# Editing a nanobody against a DUF4115 domain-containing protein

The target was a DUF4115 domain-containing protein from a Planctomycetota bacterium, and the sequence used may be just one domain of it. The site lay across several strands and their neighbouring loops. The binder was a 125-residue nanobody, with three variable loops (CDR1, CDR2 and CDR3) on a supporting framework.

Target sequence: MTPSLDPPIRAPSTVMEGGTLVVETAAGVKEVTIAIPGGGTRRVRVSNGRAEFLLPPGVRGGTPIFVGDGTKPVPFTTTVMVVGSP

Starting nanobody: QVQLVESGGGLVQTGGSLRLSCAASGRTSSIQVVGWFRQAPGKEREFVSSINWSSGITFYANSVKGRFTISRDNAKNTVYLQMNSLKAEDTAVYYCAAFSLYYYSSSWGGYAAYWGQGTQVTVSS

Modelled complex:
Amino acid sequence: MTPSLDPPIRAPSTVMEGGTLVVETAAGVKEVTIAIPGGGTRRVRVSNGRAEFLLPPGVRGGTPIFVGDGTKPVPFTTTVMVVGSP
Amino acid sequence: QVQLVESGGGLVQTGGSLRLSCAASGRTSSIQVVGWFRQAPGKEREFVSSINWSSGITFYANSVKGRFTISRDNAKNTVYLQMNSLKAEDTAVYYCAAFSLYYYSSSWGGYAAYWGQGTQVTVSS
């Protein structure tokens, strides 16, 4: 049996427009980078293995958000899709 | 730095099918997600479907699930939208978008969105 790889960050596959994205992190990750459409990248502090980011106005359903763990030269990156209200 | 060209739009009868193409060129290695959006007159642009460039994971708007299929041609940097069982409500200008992420060895990454000029789809009864 092959052991599973634990990523340095975990994020949900989707987040609602106007919602809060919650990113969980491995020990030792102090900050996550969040790339949003029209707003560039943001750095969000990790507290107790979590980083929380409230989506700004104008981030519409159907667009991706990218979340990175900040490692260099190539950060671990995962994608979160923004979804509109039902 | 990324150019997108849509093609395949046209006039089709209700119940018909159409395949849209989105050919990407330029700095295509930066592309993370390609999506289709549509805009009918007097309405806001709405999401239709997307595909993650590397993983192939897809998303669909509820209004098109089961009727539309997004796919990617590995060899041609091209994304397709197969549209089946078309309805009058599908009439719109369809836009392809590429969402690119850049990484630098000494700095944080950048994020850019690139849009095509759109292709008209008209579904007549």

All structures and binding effects described here were computed, and none was measured. Residues are numbered sequentially along each chain, not by an antibody scheme. Each variant was made from the best design so far, the incumbent, and compared with it.

## Position 108 in CDR3 and position 59 in CDR2

The first edit, W108F, was predicted to make binding weaker. The binder's Trp108 had rested against target Thr41, whereas the smaller phenylalanine met target Pro75, and the nanobody shifted on the site. Binder Tyr103 lost its own contact with that proline, and binder Tyr111 lost a hydrogen bond to the backbone of target Pro64. The cost may have come from this wider rearrangement.

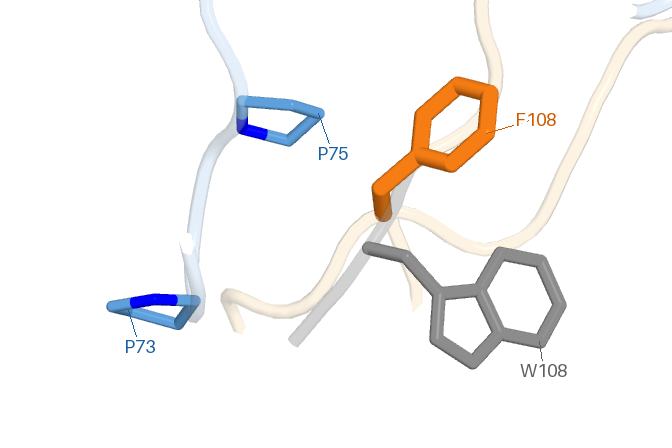
W108F near target Pro73 and Pro75, with the old binder laid onto the new pose, the old side chain in gray, the new one in orange and target residues in blue. The close-ups each come from a single predicted structure, whose polar contacts are dashed; the description keeps to bonds found in a majority of the models.

When F59K was introduced, the modelled complex was far weaker. In CDR2, Phe59 had lain against target Thr14 and Met81. With lysine there, the nanobody could not be placed reliably, so the new contacts were unknown. A charged, flexible chain was plausibly a poor substitute for a ring beside the nonpolar methionine.

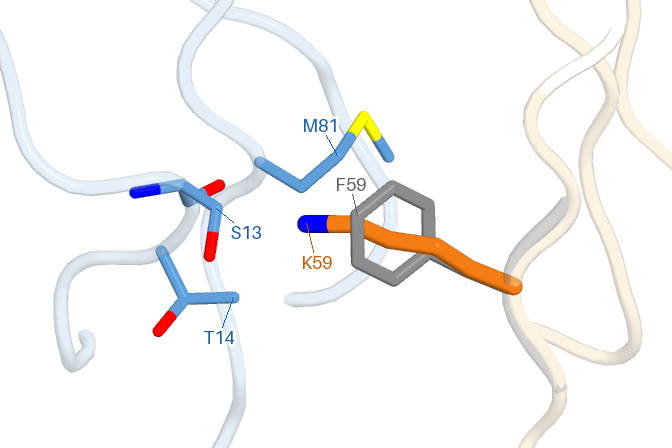
F59K laid onto the earlier design's pose, with target Ser13, Thr14 and Met81.

The computed call for W108L was that binding went down. Leucine exchanged the tryptophan's contact with target Thr41 for contacts with target Thr33 and Ala35. It kept the position nonpolar and still reached the strands, which suggested that hydrophobic character alone was insufficient and that size or shape also mattered.

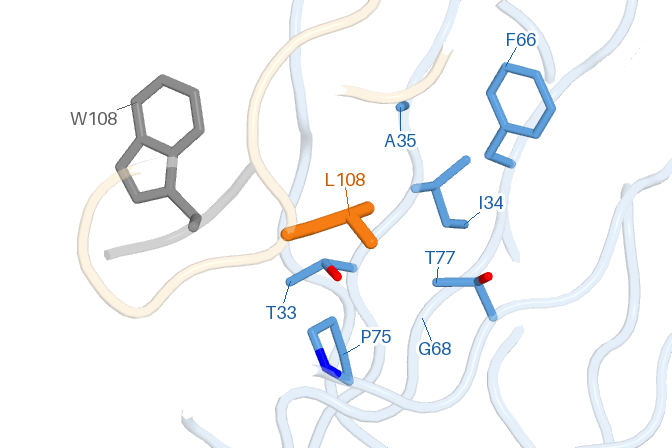
W108L with target Thr33, Ile34, Ala35, Phe66 and nearby residues.

F59I likely made the nanobody a looser binder than the incumbent, according to the prediction. Isoleucine stayed against target Met81 but no longer reached target Thr14. The shorter, branched side chain seemed to cover this patch less well than a flat ring.

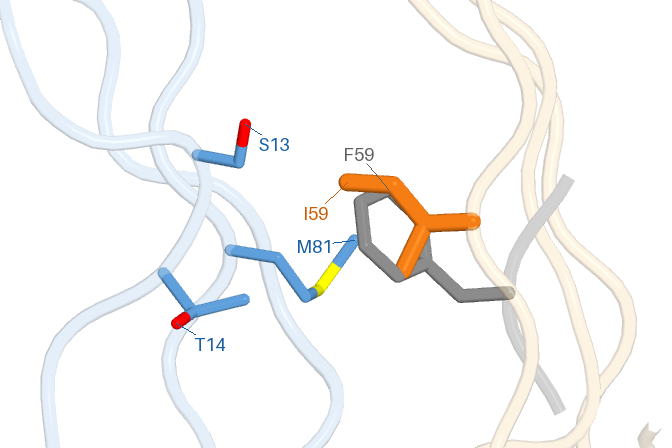
F59I beside target Ser13, Thr14 and Met81.

For a binder taking on F59W, the expected result was an improvement in binding. Tryptophan gave up the contact with target Thr14, but kept Met81, reached Thr79 and formed hydrogen bonds with Ser13, including its backbone. An indole offers both a broad face and an NH donor, a pairing that appeared to suit this partly polar patch. In CDR3, Trp108 also gained contacts with target Ile34, Phe66 and Val67. F59W was carried forward.

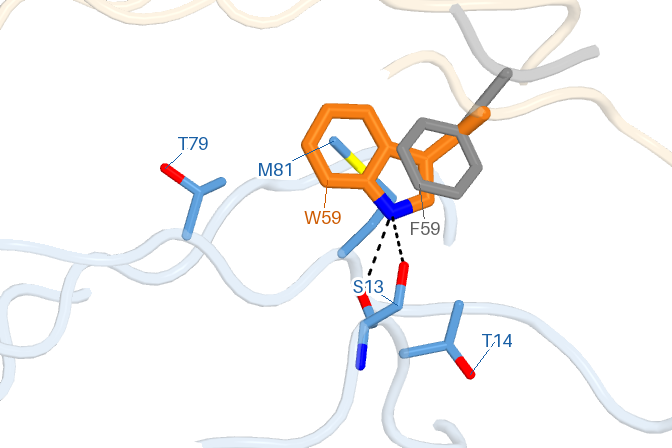
F59W among target Ser13, Thr14, Thr79 and Met81.

## The strands bearing target Phe66 and Met81

The prediction for S50Y/N52S was that binding would be much weaker. Binder Ser50 had only grazed target Met81, while tyrosine pressed against target Gly62, Pro64 and Met81 and hydrogen-bonded to the glycine's backbone. However, shortening binder Asn52 removed its hydrogen bond to target Thr79, and binder Trp59 lost a hydrogen bond to target Ser13. The added packing may not have repaid these polar losses, though the effects of the two edits could not be separated.

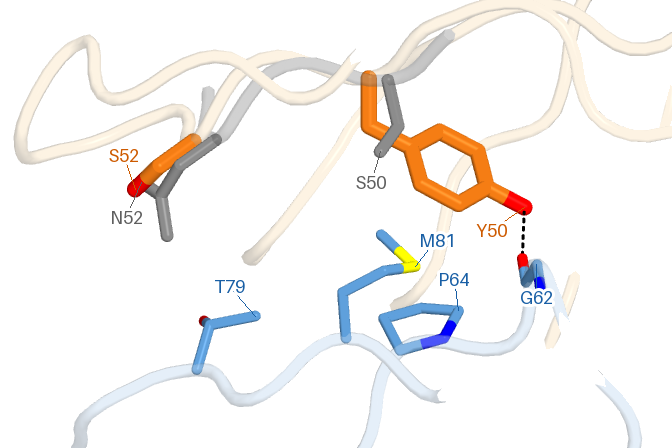
S50Y/N52S with target Gly62, Pro64, Thr79 and Met81.

With L101W introduced, the predicted complex was about as tight as before. Binder Leu101 had contacted target Phe66. Tryptophan spread further, over target Thr33, Ala35, Val67, Gly68 and Thr77, and hydrogen-bonded to target Thr41. Meanwhile, binder Trp108 lost target Ile34, Ala35 and Phe66. The two large rings apparently competed for one surface, and the edit was not kept.

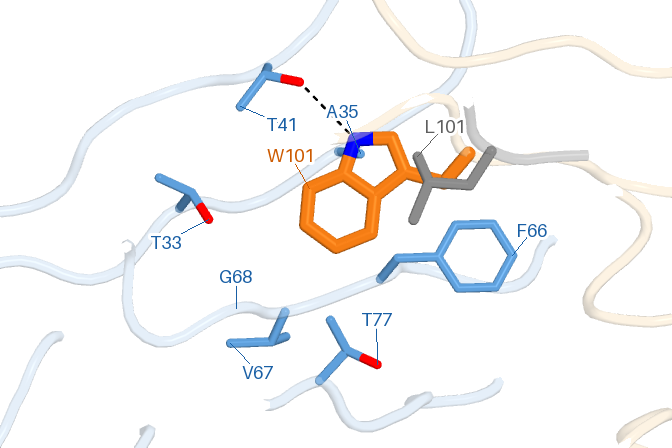
L101W with target Thr33, Ala35, Thr41, Phe66 and nearby residues.

For W59E, the call was a steep fall in predicted binding. Glutamate still touched target Met81, but the tryptophan's hydrogen bonds to target Ser13 and its contact with target Thr79 were gone. Both charges had now fared badly at this position, pointing to a preference for a large, neutral side chain.

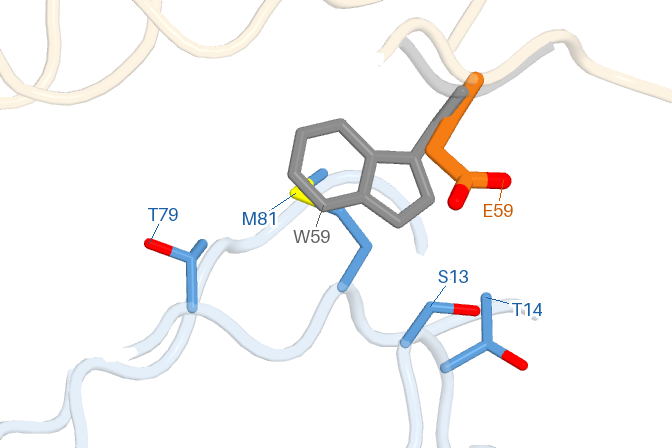
W59E among target Ser13, Thr14, Thr79 and Met81.

## Around target Pro37, Pro64 and Phe66

Y111A likely gave a tighter binder than the incumbent, as modelled. Binder Tyr111 had covered target Ala35, Ile36, Pro37 and Phe66 and hydrogen-bonded to the backbone of target Pro64. Alanine retained only target Pro37 and Phe66 from that set, but its main chain formed a hydrogen bond with that of target Gly38. Binder Phe99 also gained contacts with target Pro37 and Phe66.

Removing the ring may have let CDR3 settle closer. That apparently outweighed losses elsewhere, namely the hydrogen bond from binder Asn52 to target Thr79 and the contact of binder Trp108 with target Thr41. Y111A joined F59W in the incumbent.

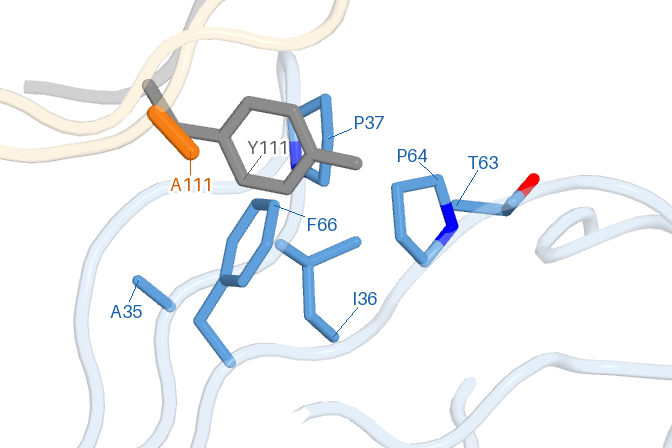
Y111A with target Ala35, Ile36, Pro37, Thr63, Pro64 and Phe66.

Had the incumbent taken on S50I/A112F, the predicted result would have been a large loss of binding. Isoleucine made firmer contact with target Met81 than serine had, while phenylalanine, like the alanine before it, only brushed target Pro37. Binder Trp59 lost a hydrogen bond to target Ser13, as it had when position 50 was enlarged before. Crowding in CDR2 was one possible cause, but neither edit was tested alone.

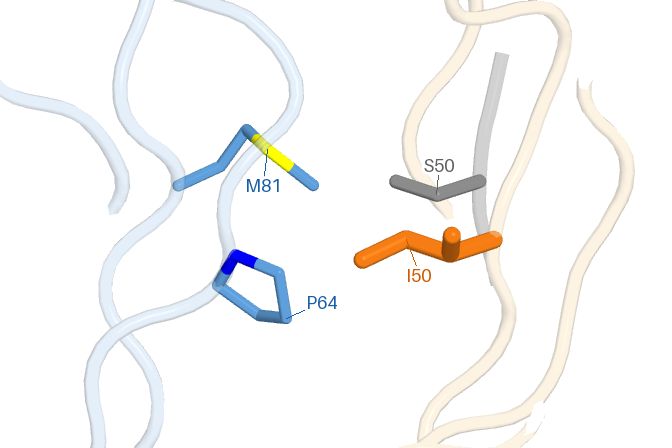
The S50I edit beside target Pro64 and Met81.

By the prediction, F99W/L101Q made binding much weaker. Tryptophan touched the same target residues as binder Phe99 had: Pro37, Pro64 and Phe66. Glutamine kept the leucine's contact with target Phe66 and added a hydrogen bond to target Thr77. Elsewhere, binder Asn52 regained its bond to target Thr79, while binder Phe47 and Trp108 lost target Gly61 and Ile34, respectively. These mixed changes did not explain so large a drop.

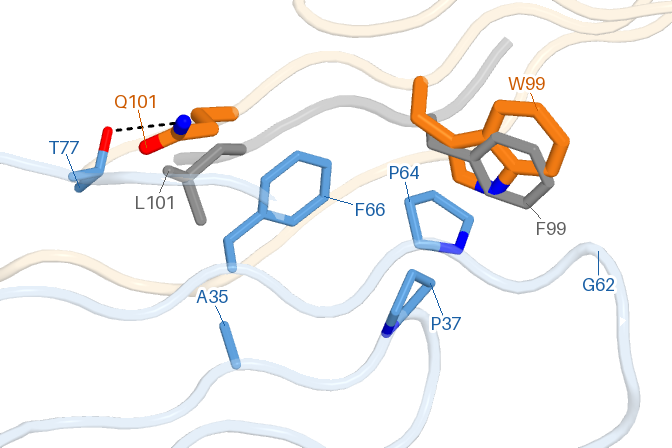
F99W/L101Q with target Pro37, Pro64, Phe66, Thr77 and nearby residues.

When Q32A was introduced, the computed strength of the complex hardly changed. In CDR1, alanine met target Phe66 as glutamine had, so the amide seemed dispensable. Binder Trp108 exchanged target Ile34, Ala35 and Phe66 for Arg43, and binder Gly109 gained a backbone hydrogen bond to target Thr41. The incumbent kept Gln32.

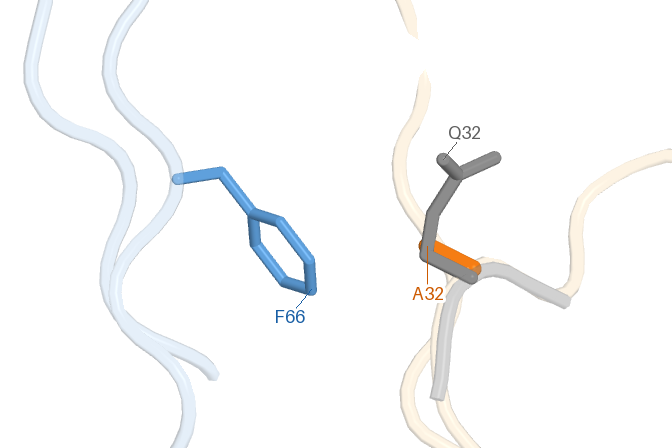
Q32A next to target Phe66.

The call on F99S/A113F was that predicted binding dropped sharply. Binder Phe99 had sat against target Pro37, Pro64 and Phe66, while binder Ala113 had been at the very edge of target Pro37. No dependable binding arrangement emerged for the variant. Serine may have left the nonpolar patch uncovered, or the new phenylalanine may have disturbed the loop.

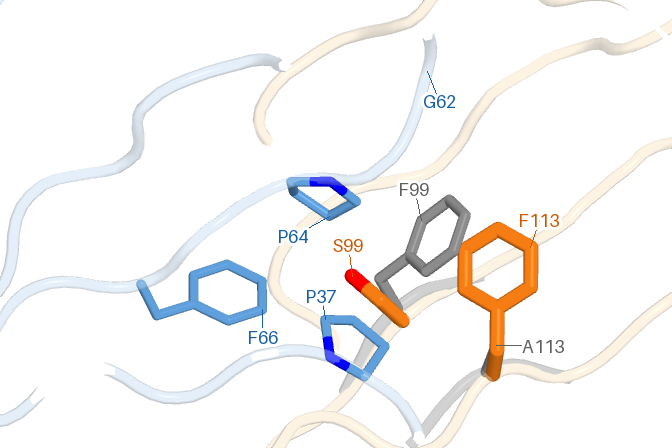
F99S/A113F laid onto the earlier design's pose, with target Pro37, Gly62, Pro64 and Phe66.

## CDR3 positions 106 to 111

S106G likely left the nanobody neither tighter nor looser than the incumbent in the model. Binder Ser106 had made a backbone hydrogen bond to target Lys72, whereas glycine only skimmed target Lys72 and Pro73. That bond appeared to contribute little on balance, and the edit was not adopted from this variant.

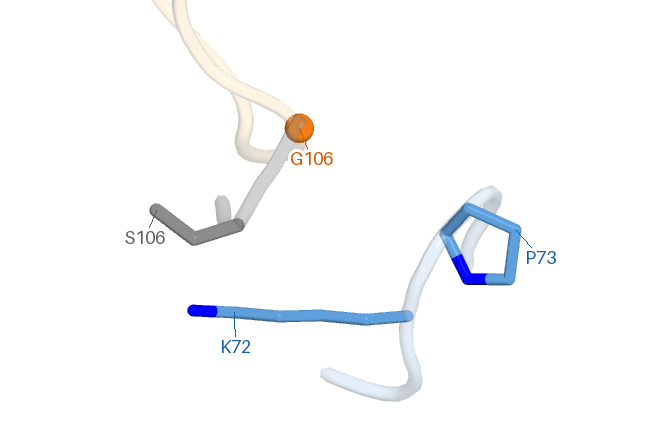
S106G beside target Lys72 and Pro73.

Had the binder taken on A111G, the expected result would have been a loss of binding. Glycine preserved the main-chain hydrogen bond with target Gly38 but lost alanine's contacts with target Pro37 and Phe66. The methyl group probably filled a small nonpolar space, and it may also have restrained the loop. Ala111 stayed in the incumbent.

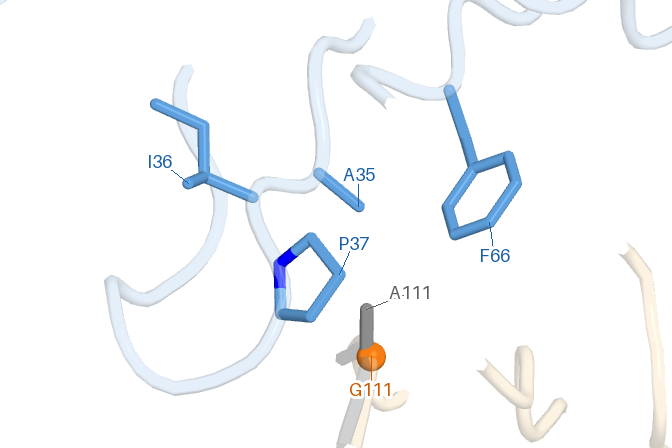
A111G with target Ala35, Ile36, Pro37 and Phe66.

S106G/W108F was predicted to make binding stronger. Binder Gly106 formed a main-chain hydrogen bond with target Pro73, replacing the serine's bond to target Lys72. Binder Phe108 covered the same target residues that tryptophan did in the incumbent: Thr33, Ile34, Ala35, Phe66, Val67, Gly68, Pro75 and Thr77. Binder Phe99 lost its contact with target Phe66. Both edits were carried forward.

Separately, S106G had made no clear difference, and W108F had lowered predicted binding in the starting design, where residue 108 sat differently. Glycine's backbone freedom may have helped seat the smaller ring, or the earlier edits may have prepared its place. W108F was not tried alone on this incumbent, so both readings remained open.

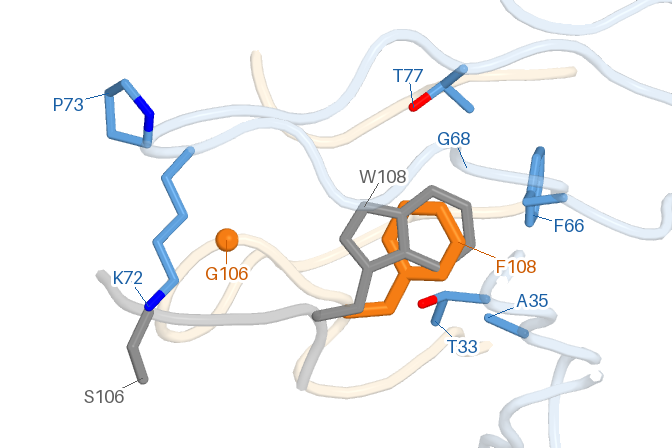
S106G/W108F with target Thr33, Ala35, Phe66, Gly68, Lys72, Pro73 and Thr77.

Once F108R was introduced, the modelled complex was far weaker. Arginine held no lasting contact with the broad patch that phenylalanine had covered, and the nanobody moved on the target. Binder Phe99 regained target Phe66, evidently without making up the loss. Burying a charge on this uncharged surface was probably too costly.

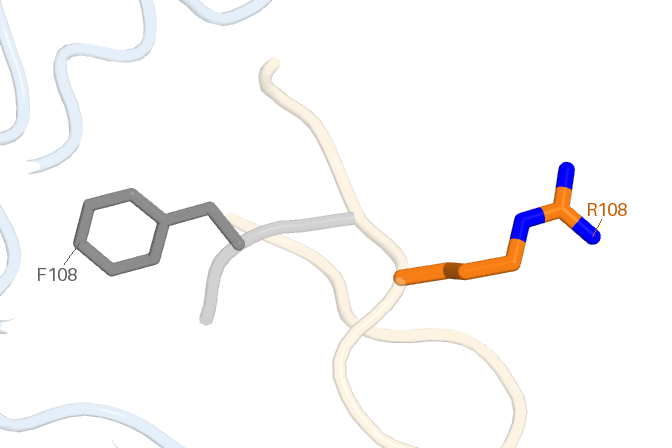
F108R with the old binder laid onto the new pose and no target residue close enough to be drawn.

## CDR3 and CDR1 beside target Phe66

For S100D, the computed call was that binding stayed flat. Serine and aspartate alike made only glancing contact with target Phe66, and binder Arg45 lost a backbone hydrogen bond to target Arg60. The charge was presumably tolerated because this position lay mostly outside the interface. The edit was not kept.

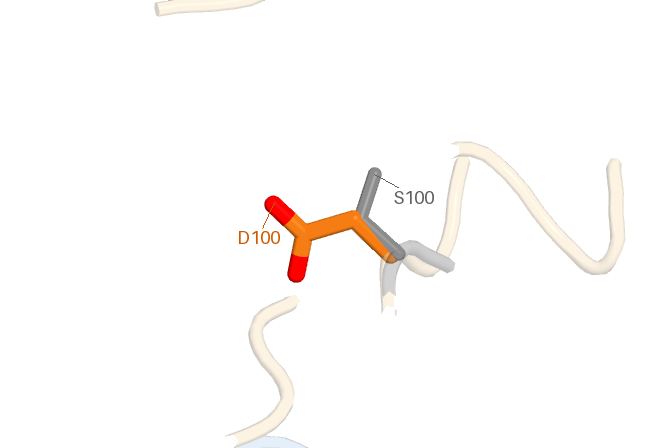
S100D, with no target residue near enough to be drawn.

V33Y/A112I likely made a far looser binder than the incumbent, by the prediction. In CDR1, tyrosine kept the valine's contacts with target Pro64 and Phe66 and extended to target Thr79 and Met81. Binder Ile112, like the alanine, scarcely reached target Pro37. Binder Trp59 lost its hydrogen bonds to target Ser13 and its contact with target Thr79. The tyrosine may have intruded on the tryptophan's space, although a cost from A112I could not be excluded.

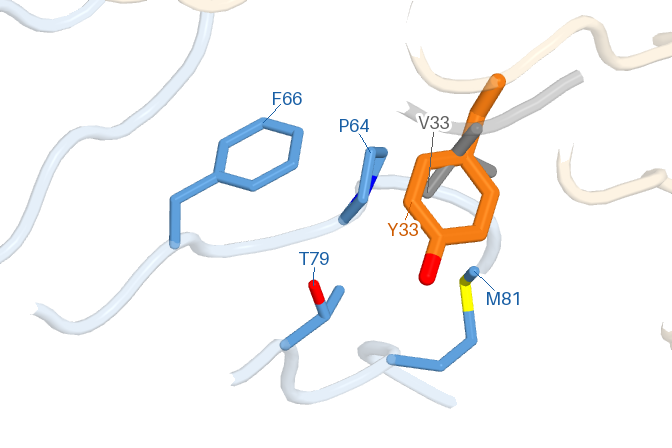
The V33Y edit with target Pro64, Phe66, Thr79 and Met81.

## The whole interface

The best design overall carried F59W/S106G/W108F/Y111A. It was predicted to bind far better than the starting nanobody, and its interface was modelled with confidence.

Final nanobody: QVQLVESGGGLVQTGGSLRLSCAASGRTSSIQVVGWFRQAPGKEREFVSSINWSSGITWYANSVKGRFTISRDNAKNTVYLQMNSLKAEDTAVYYCAAFSLYYYSGSFGGAAAYWGQGTQVTVSS

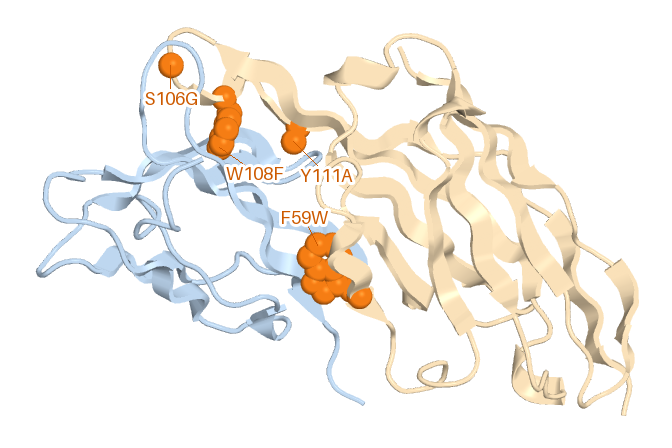
The whole final complex, with the target in pale blue, the binder in pale orange and the side chains that differ from the start as orange spheres.

The predictions favored a binder that laid aromatic rings on the target's strands and made backbone hydrogen bonds to the adjoining loops. At binder position 59 they favored tryptophan, which combined packing against target Thr79 and Met81 with hydrogen bonding to target Ser13. At 108 they favored a ring over the patch around target Ala35 and Phe66, with phenylalanine doing best when accompanied by binder Gly106, Trp59 and Ala111. At 111, alanine was preferred to both the larger tyrosine and the smaller glycine.

The favored design also retained the binder's nonpolar Val33, Phe99 and Leu101 around target Pro37, Pro64 and Phe66. Its framework residues Phe37 and Phe47 lay against target Gly62, and its Glu44 formed a salt bridge with target Arg60, though these framework positions were never edited. Binder positions 32 and 100 tolerated the one substitution tried at each.

The predictions disfavored charged residues at binder positions 59 and 108 and, less severely, the aliphatic ones tried there. Every paired edit that enlarged binder residue 33, 50 or 112, or replaced Phe99, also fared much worse, although individual blame remained uncertain. Added bulk often came with lost contacts at Trp59 or residue 108 of the binder, so the predictions favored leaving those two rings room to sit on the target.